# Mutating a minibinder against a Providencia tail fiber assembly protein

The target is a tail fiber assembly protein from Providencia.

Target sequence: MQLNNFIQYTPDDEKRIQSIQYFISDNGVDFYDSFEEFKLKYKIGFDKQGIIRTVSEDISAIYPLDLSIVDVSSLPTGFNIDGRWIYKNGAIMQYEPSLEESVFLASQQKQLLLEEATAALAPLQDAVGLGIATDEEREQLRAWKEYRVILNRVDTSLAPDIDWPQKPE

Starting binder sequence: SLKGMFYRLMLALISKSKEEIEKFIESLSPEEKELVLEAVEIMTEAKKKGEVSKVEIDDEKMEKIAEALEEFFKKMQ

This is the structural model for those sequences.
């Protein structure tokens, strides 16, 4: 049994009670009218992104606002309400980024690593430019420059299979 | 539906404090009081067991209970 996208609504009934919440699915089923339809052991609530936000053996324990609800007979090993589990295509599965998302995340990582390298280089270049750099500072400057050159050449379109260069120690 | 209204109102009632529930029960006729007390017991037990959707109550009793609960919750508005 599955009902999608519960929202709060105001019934047009003269018996409407303002202190009571009313919820309806996108196909027009009231949440409390649906209790007997959810017969499988576990009831899971997932958001519009498919992320599972709640689970219960008792449908009456679920707060349905902004969720779709589906029942299932079993839960996967290691299942938890941690934002890493989705309901998709009739199955509960762990969240995996798409290829496009993987490329985007890799591009953000590359940008952060380049910013870090530039920040590490700045005081080292100042020390060299002032003629007061230690031998260790000169070696660190060379190492960070080499790292940044290699990092700039990283092709993020190959995500998730990226060989990130090692940072200088 | 009658059953959906019953679930909604009974679950709202049993989530109230003991004091609030007792106030409501005191406002009822002897017949209504007996019906509501029985329903509170059934629903509280069913909720503890996760069996709320399996509760079976006669439709006539359910209607009387729902009407009493509607009046109570409307007074709280």
């Amino acid at each position: 049994m599955q009902l999608n996208n519960f929202i709060q609504y105001t019934p047009d009934d003269e018996k409407r009670i303002q202190s009571i919440q009313y919820f309806i699915s996108d196909n027009g089923v009231d949440f409390y009218d649906s209790f007997e339809e959810f017969k499988l052991k576990y009831k899971i609530g997932f958001d519009k992104q498919g992320i599972i936000r709640t689970v219960s053996e008792d449908i009456s324990a679920i707060y349905p606002l902004d969720l779709s609800i589906v029942d299932v007979s079993s839960l996967p090993t290691g299942f938890n309400i941690d934002g890493r589990w989705i309901y998709k295509n009739g199955a509960i599965m762990q969240y995996e980024p798409s290829l496009e998302e993987s490329v985007f995340l890799a591009s953000q990582q590359k940008q952060l690593l380049l910013e870090e390298a530039t920040a590490a280089l700045a005081p080292l270049q100042d020390a060299v430019g002032l003629g007061i750099a230690t031998d260790e500072e000169r070696e660190q400057l060379r190492a960070w420059k080499e790292y940044r050159v290699i990092l700039n050449r990283v092709d993020t379109s190959l995500a998730p299979d990226i060989d990130w260069p090692q940072k200088p120690e | 539906s009658l059953k959906g209204m019953f679930y909604r109102l009974m679950l709202a009632l049993i989530s109230k404090s003991k004091e609030e529930i007792e106030k409501f029960i005191e406002s009822l006729s002897p017949e209504e009081k007996e019906l509501v007390l029985e329903a509170v017991e059934i629903m509280t037990e069913a909720k503890k067991k996760g069996e709320v959707s399996k509760v079976e109550i006669d439709d006539e009793k359910m209607e009387k209970i729902a009407e009493a609960l509607e009046e109570f919750f409307k007074k709280m508005q």

Every structure and binding outcome here comes from prediction, and none has been measured.

## R to K at position 8, E to Y at position 70

In the binder's first helix, R8 lies against target I20, Y22 and Y32 and forms a salt bridge with target D30. E70, in the fourth helix, touches target I17. Is the predicted effect on affinity enhancing, neutral or detrimental?

Strongly detrimental, with no reliable bound structure. Lysine keeps the charge but lacks arginine's flat guanidinium group, which may suit these aromatic neighbors, though the tyrosine could also be responsible. The starting design remains the reference.

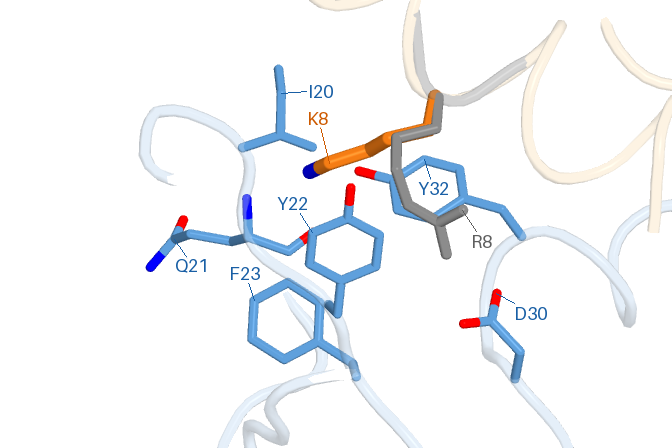
R to K at position 8, overlaid on the reference pose near target I20, Y22, D30 and Y32, with the old side chain gray, the new one orange and target residues blue. Each close-up shows one of several predicted models, with close polar atoms joined by dashes; only those that persist from model to model count as bonds in the text.

## V to I at position 55, E to I at position 70

The binder's loop residue V55 has no consistent target contact, while E70 touches target I17. Does this mutant enhance predicted binding?

Yes, and it becomes the reference. I55 still makes no lasting contact, I70 rests against target K15, and binder K74 gains a hydrogen bond to the backbone of target E14. Binder L9 leaves target I20. Isoleucine may suit the hydrocarbon stem of K15, but neither mutation is tested alone.

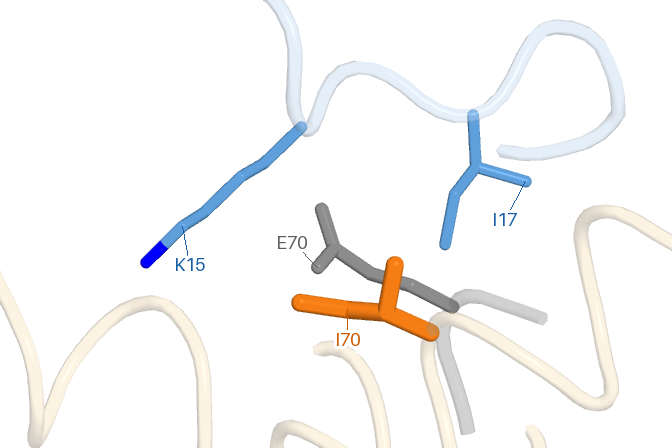
E to I at position 70, with target K15 and I17.

## Y to L at position 7, S to G at position 53, F to L at position 73

The binder's first-helix Y7 touches target F35 and hydrogen-bonds to target E36. Its loop residue S53 also meets F35, and its fourth-helix F73 covers target I17 and I20. Do these mutations tend to improve or spoil modelled binding?

They spoil it badly, leaving no credible pose, and are discarded. Shrinking three contact residues at once probably removes too much packing.

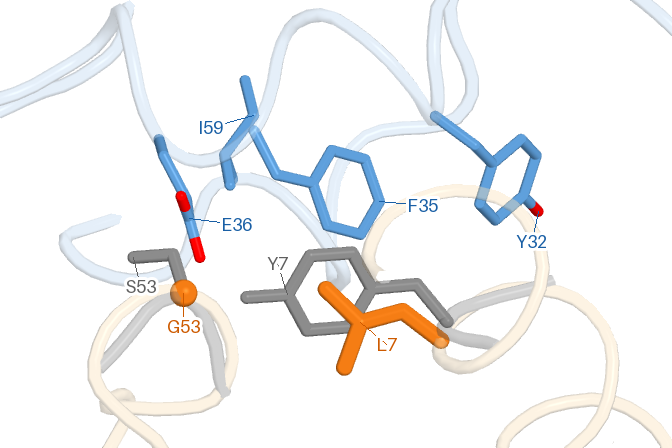
Y to L at position 7 and S to G at position 53, overlaid on the reference pose near target F35 and E36.

## S to G at position 53, F to L at position 73

Here binder Y7 stays, and the changes fall on S53, against target F35, and F73, against target I17 and I20. What is the predicted consequence for target engagement?

Weaker engagement, so the reference stands. G53 only grazes target F35 and E36, and L73 keeps I17 but loses I20. Binder K47 gains a salt bridge to target D58 and a hydrogen bond to target S60, apparently too little to offset the lost packing.

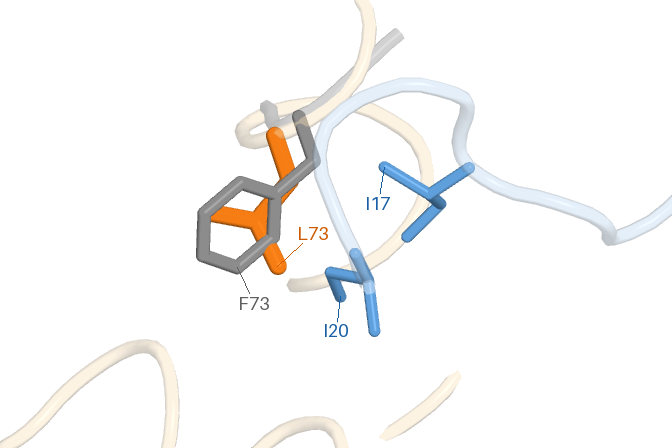
F to L at position 73, with target I17 and I20.

## Y to L at position 7, S to G at position 53

This mutant keeps binder F73 and replaces Y7 and S53, both neighbors of target F35. Is it true that predicted binding is unaffected?

Yes, essentially, and the reference is unchanged. L7 and G53 only brush the target, and binder K3 stops packing against target E36, but binder K47 again reaches target D58 and S60, perhaps compensating. The triple mutant differs only in having leucine at position 73, so that mutation is costly in this setting.

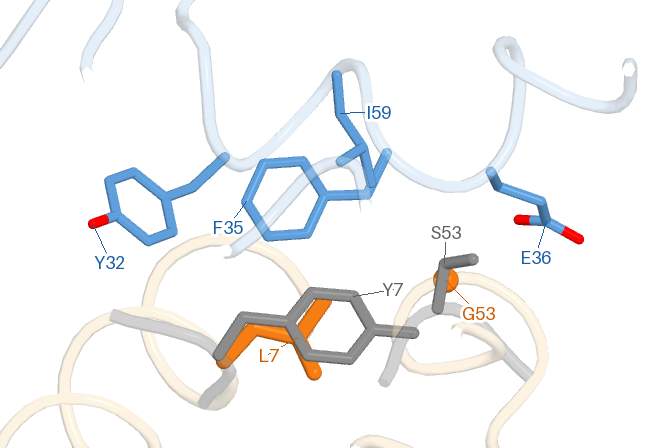
Y to L at position 7 and S to G at position 53, with target Y32, F35 and E36.

## F to A at position 24, S to G at position 53

F24, in the binder's second helix, has no regular target contact, while S53 touches target F35. How would you classify the predicted effect on affinity?

Severely detrimental: no dependable complex emerges, and the mutant is dropped. Other mutants keep a pose with G53, so suspicion falls on the alanine. The large F24 ring may support the binder's own fold.

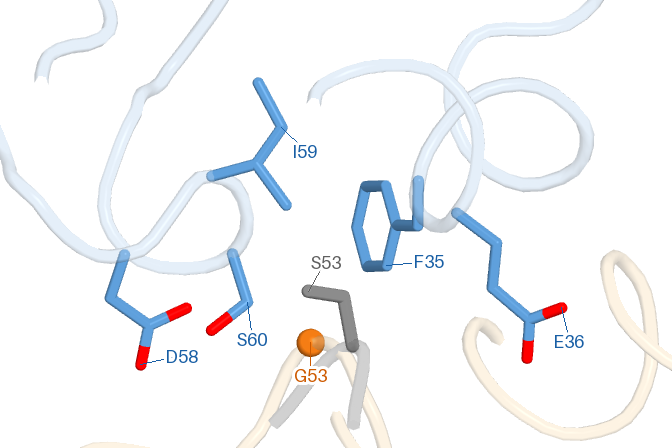
S to G at position 53, with target F35, E36 and S60.

## Y to L at position 7, F to L at position 73

Binder Y7 meets target F35 and E36, and binder F73 meets target I17 and I20. Is modelled binding enhanced when both become leucine and S53 stays?

No, it is greatly diminished, with no convincing pose, and the reference holds. Each leucine allows a pose when paired with G53 instead, suggesting that the interface cannot spare both rings together.

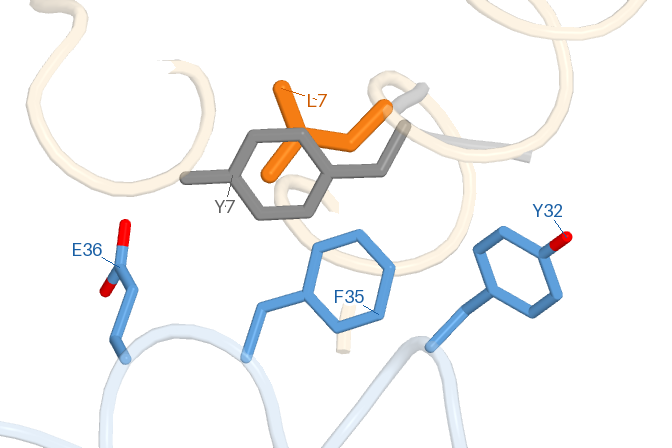
Y to L at position 7, overlaid on the reference pose near target Y32, F35 and E36.

## L to P at position 11, F to L at position 73

L11, in the binder's first helix, nestles against target Y32 and F35, while F73 lies on target I17 and I20. Does this pair improve or spoil predicted binding?

It spoils it severely and is set aside, with no trustworthy pose. Proline lacks the backbone hydrogen a helix needs and probably disrupts the packing here, on top of any cost from L73.

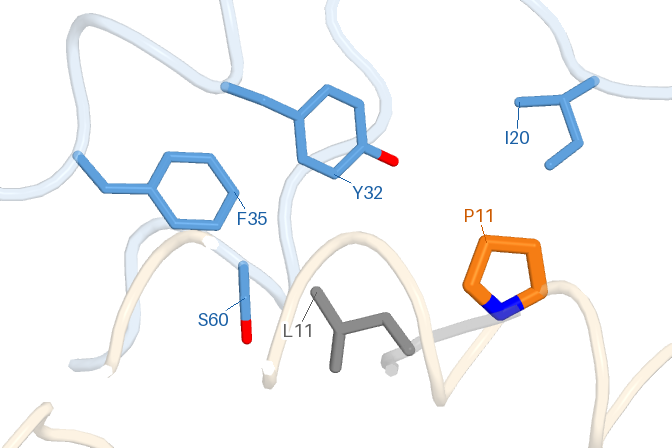
L to P at position 11, overlaid on the reference pose near target Y32 and F35.

## Y to L at position 7, M to G at position 10, S to G at position 53

Binder Y7 touches target F35 and E36, and S53 touches target F35. M10, in the first helix, makes no sustained target contact. What happens to predicted engagement?

It strengthens, and this mutant becomes the reference. L7 now packs against target F35, G53 skims the surface, and G10 makes no steady contact. The backbone of binder G4 hydrogen-bonds to target D33. Binder R8 trades its salt bridge with target D30 for hydrogen bonds to target Y32 and the Q21 backbone. Binder K3 loses its packing on target E36, and binder K74 its bond to target E14.

The other two mutations were neutral as a pair, so G10 makes the difference in this background. Removing methionine's bulk may let the helix settle differently against the target.

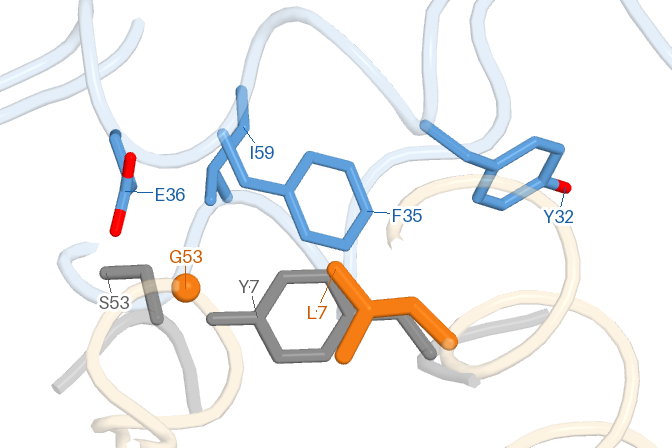
Y to L at position 7 and S to G at position 53, with target Y32, F35 and E36.

## L to Q at position 11, A to V at position 12, G to H at position 50

Binder L11 packs against target Y32, F35 and S60. Its neighbor A12 grazes target I20, and loop residue G50 grazes target D58. Would these mutations leave predicted binding unaffected?

No, it drops sharply, without a reliable pose, and the reference stays. Polar glutamine is probably a poor partner for the aromatic patch, although valine or histidine could also crowd the interface.

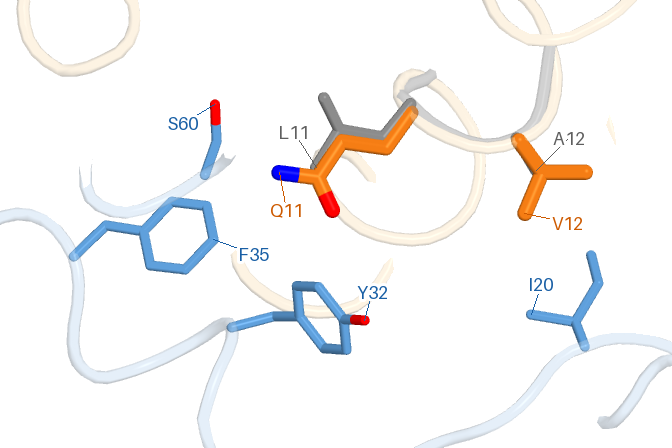
L to Q at position 11 and A to V at position 12, overlaid on the reference pose near target I20, Y32 and F35.

## R to L at position 8, K to V at position 47, G to R at position 50

Binder R8 packs against target I20, Y22 and Y32 and hydrogen-bonds to Q21 and Y32. K47, in the third helix, bonds with target D58 and S60, and G50 lightly touches D58. Is the expected effect enhancing, neutral or detrimental?

Highly detrimental, with no credible complex, so nothing is kept. Leucine and valine cannot make the side-chain bonds they replace, a likely cause, though the three mutations cannot be separated.

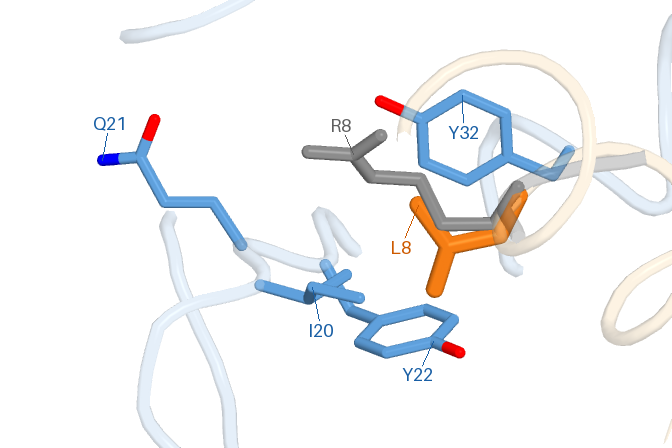
R to L at position 8, overlaid on the reference pose near target I20, Q21, Y22 and Y32.

## A to M at position 12, K to E at position 47, F to I at position 73

Binder A12 skims target I20, K47 pairs with target D58 and S60, and F73 now rests on target I17. Is predicted binding enhanced?

No, it is much diminished, and the mutant is dropped with no dependable pose. Glutamate would face the like charge of D58, while methionine's bulk and the lost ring may also contribute.

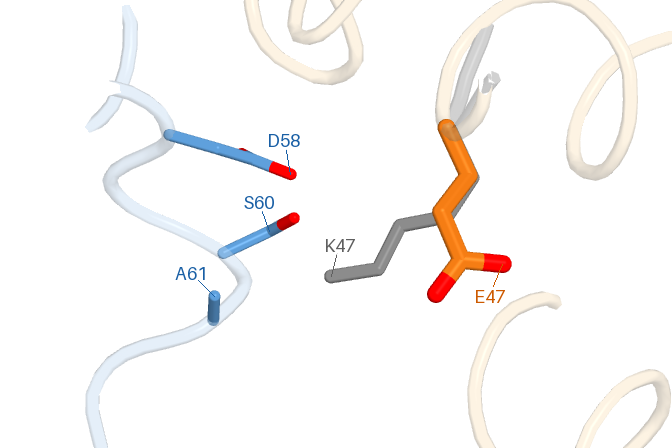
K to E at position 47, overlaid on the reference pose near target D58 and S60.

## R to K at position 8, Q to K at position 77

Binder R8 hydrogen-bonds to target Q21 and Y32, whereas the terminal Q77 only brushes target I17 and Q18. Do two lysines improve or spoil modelled binding?

They spoil it badly, giving no convincing pose, and are not retained. Since Q77 makes so little contact, position 8 is the likelier cause: positive charge alone seems insufficient there.

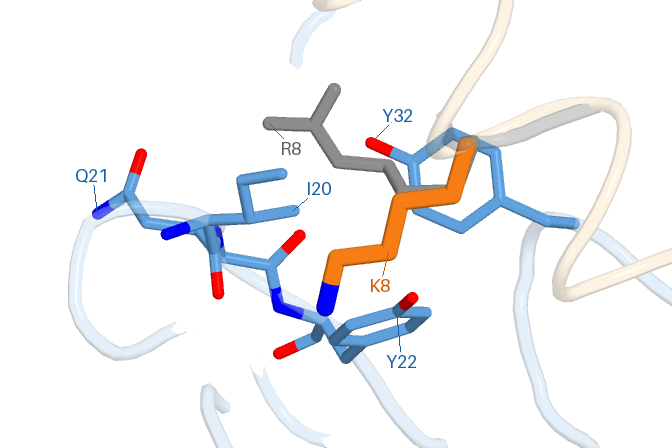
R to K at position 8, overlaid on the reference pose near target Q21, Y22 and Y32.

## L to P at position 7, E to D at position 67

Binder L7 sits against target F35, and E67, in the fourth helix, has no persistent target contact. What consequence would you predict for engagement?

Far weaker predicted engagement, with no trustworthy pose, so the reference remains. Proline probably distorts the helix right beside R8, though a cost from aspartate cannot be excluded.

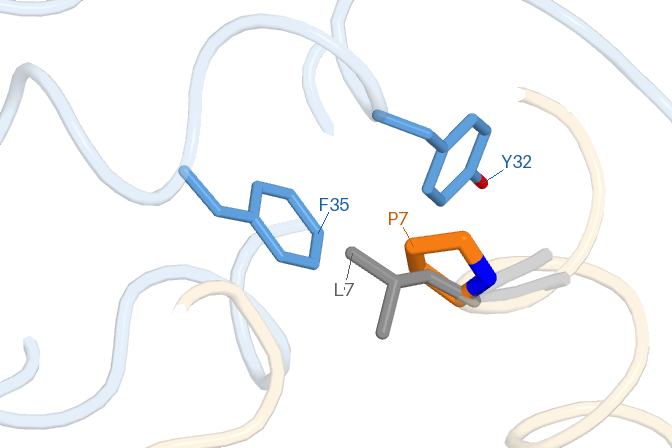
L to P at position 7, overlaid on the reference pose near target Y32 and F35.

## L to M at position 7, R to E at position 8, F to L at position 73

Binder L7 touches target F35, R8 lies against target I20, Y22 and Y32, and F73 touches target I17. Is it true that predicted binding stays the same?

No, it falls steeply, no reliable complex forms, and the mutant is discarded. Glutamate plausibly loses arginine's bonds and brings negative charge near target D30. With L73 also present, methionine's effect is unknown.

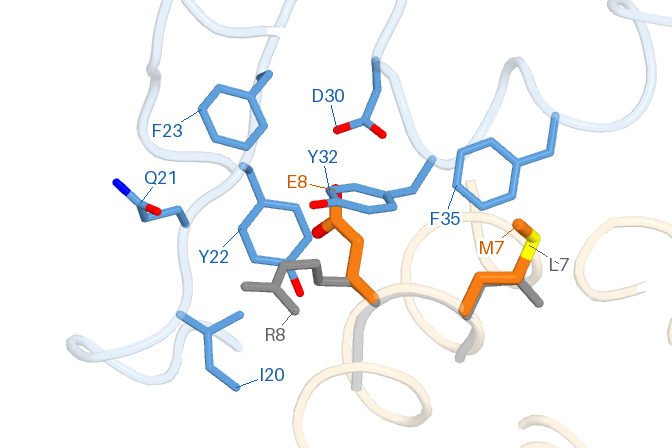
R to E at position 8 and L to M at position 7, overlaid on the reference pose near target Y22, D30, Y32 and F35.

## R to F at position 8, F to L at position 73, K to R at position 74

Binder R8 both packs and hydrogen-bonds around target Y32. F73 lies on target I17, which K74 only grazes. How would you classify the predicted effect?

Strongly detrimental, without a credible pose, so the reference stands. Phenylalanine offers a flat face but none of arginine's hydrogen bonds, and L73 may add to the loss.

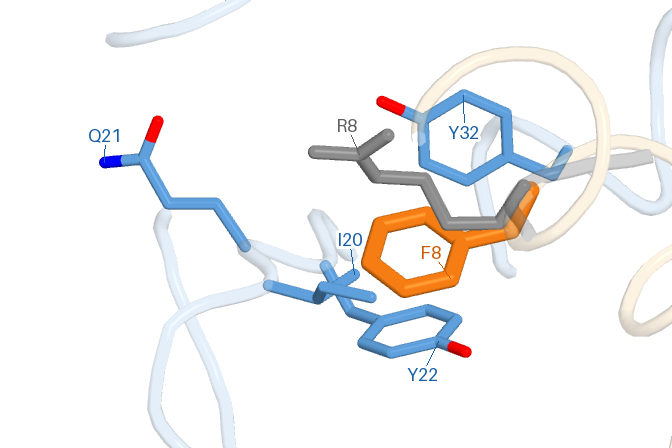
R to F at position 8, overlaid on the reference pose near target I20, Q21, Y22 and Y32.

## The best design and what the target favors

The best design carries L7, G10, G53, I55 and I70. It is predicted to bind far better than the starting design, with a confidently modelled interface.

Final binder sequence: SLKGMFLRLGLALISKSKEEIEKFIESLSPEEKELVLEAVEIMTEAKKKGEVGKIEIDDEKMEKIAEALIEFFKKMQ

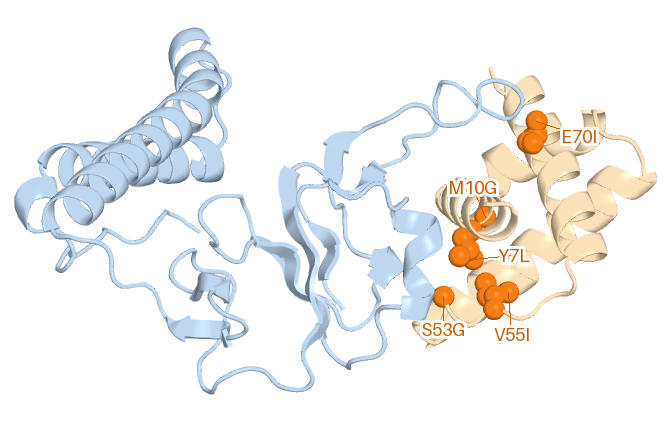
The whole final complex, with the target pale blue, the binder pale orange and the side chains that differ from the start as orange spheres.

The predictions favor an intact first helix carrying arginine at position 8, which packs against target I20, Y22 and Y32 while making hydrogen bonds. Every replacement fares far worse, though always alongside other mutations. Target F35 appears to want hydrophobic partners, supplied by binder L7, L11 and V52, and target I17 favors phenylalanine at position 73. Binder M5 adds packing against target K15.

Polar contacts complete the modelled interface: binder S1 and G4 bond to target D33, K3 to target E36, and K47 to target D58 and S60. Glycine at position 10 helps alongside L7 and G53, despite making no steady contact itself.

With the caution that mutations were tested in groups, the predictions argue against proline in the first helix, a polar residue at 11, acidic residues at 8 or 47, and smaller side chains at 24 or 73.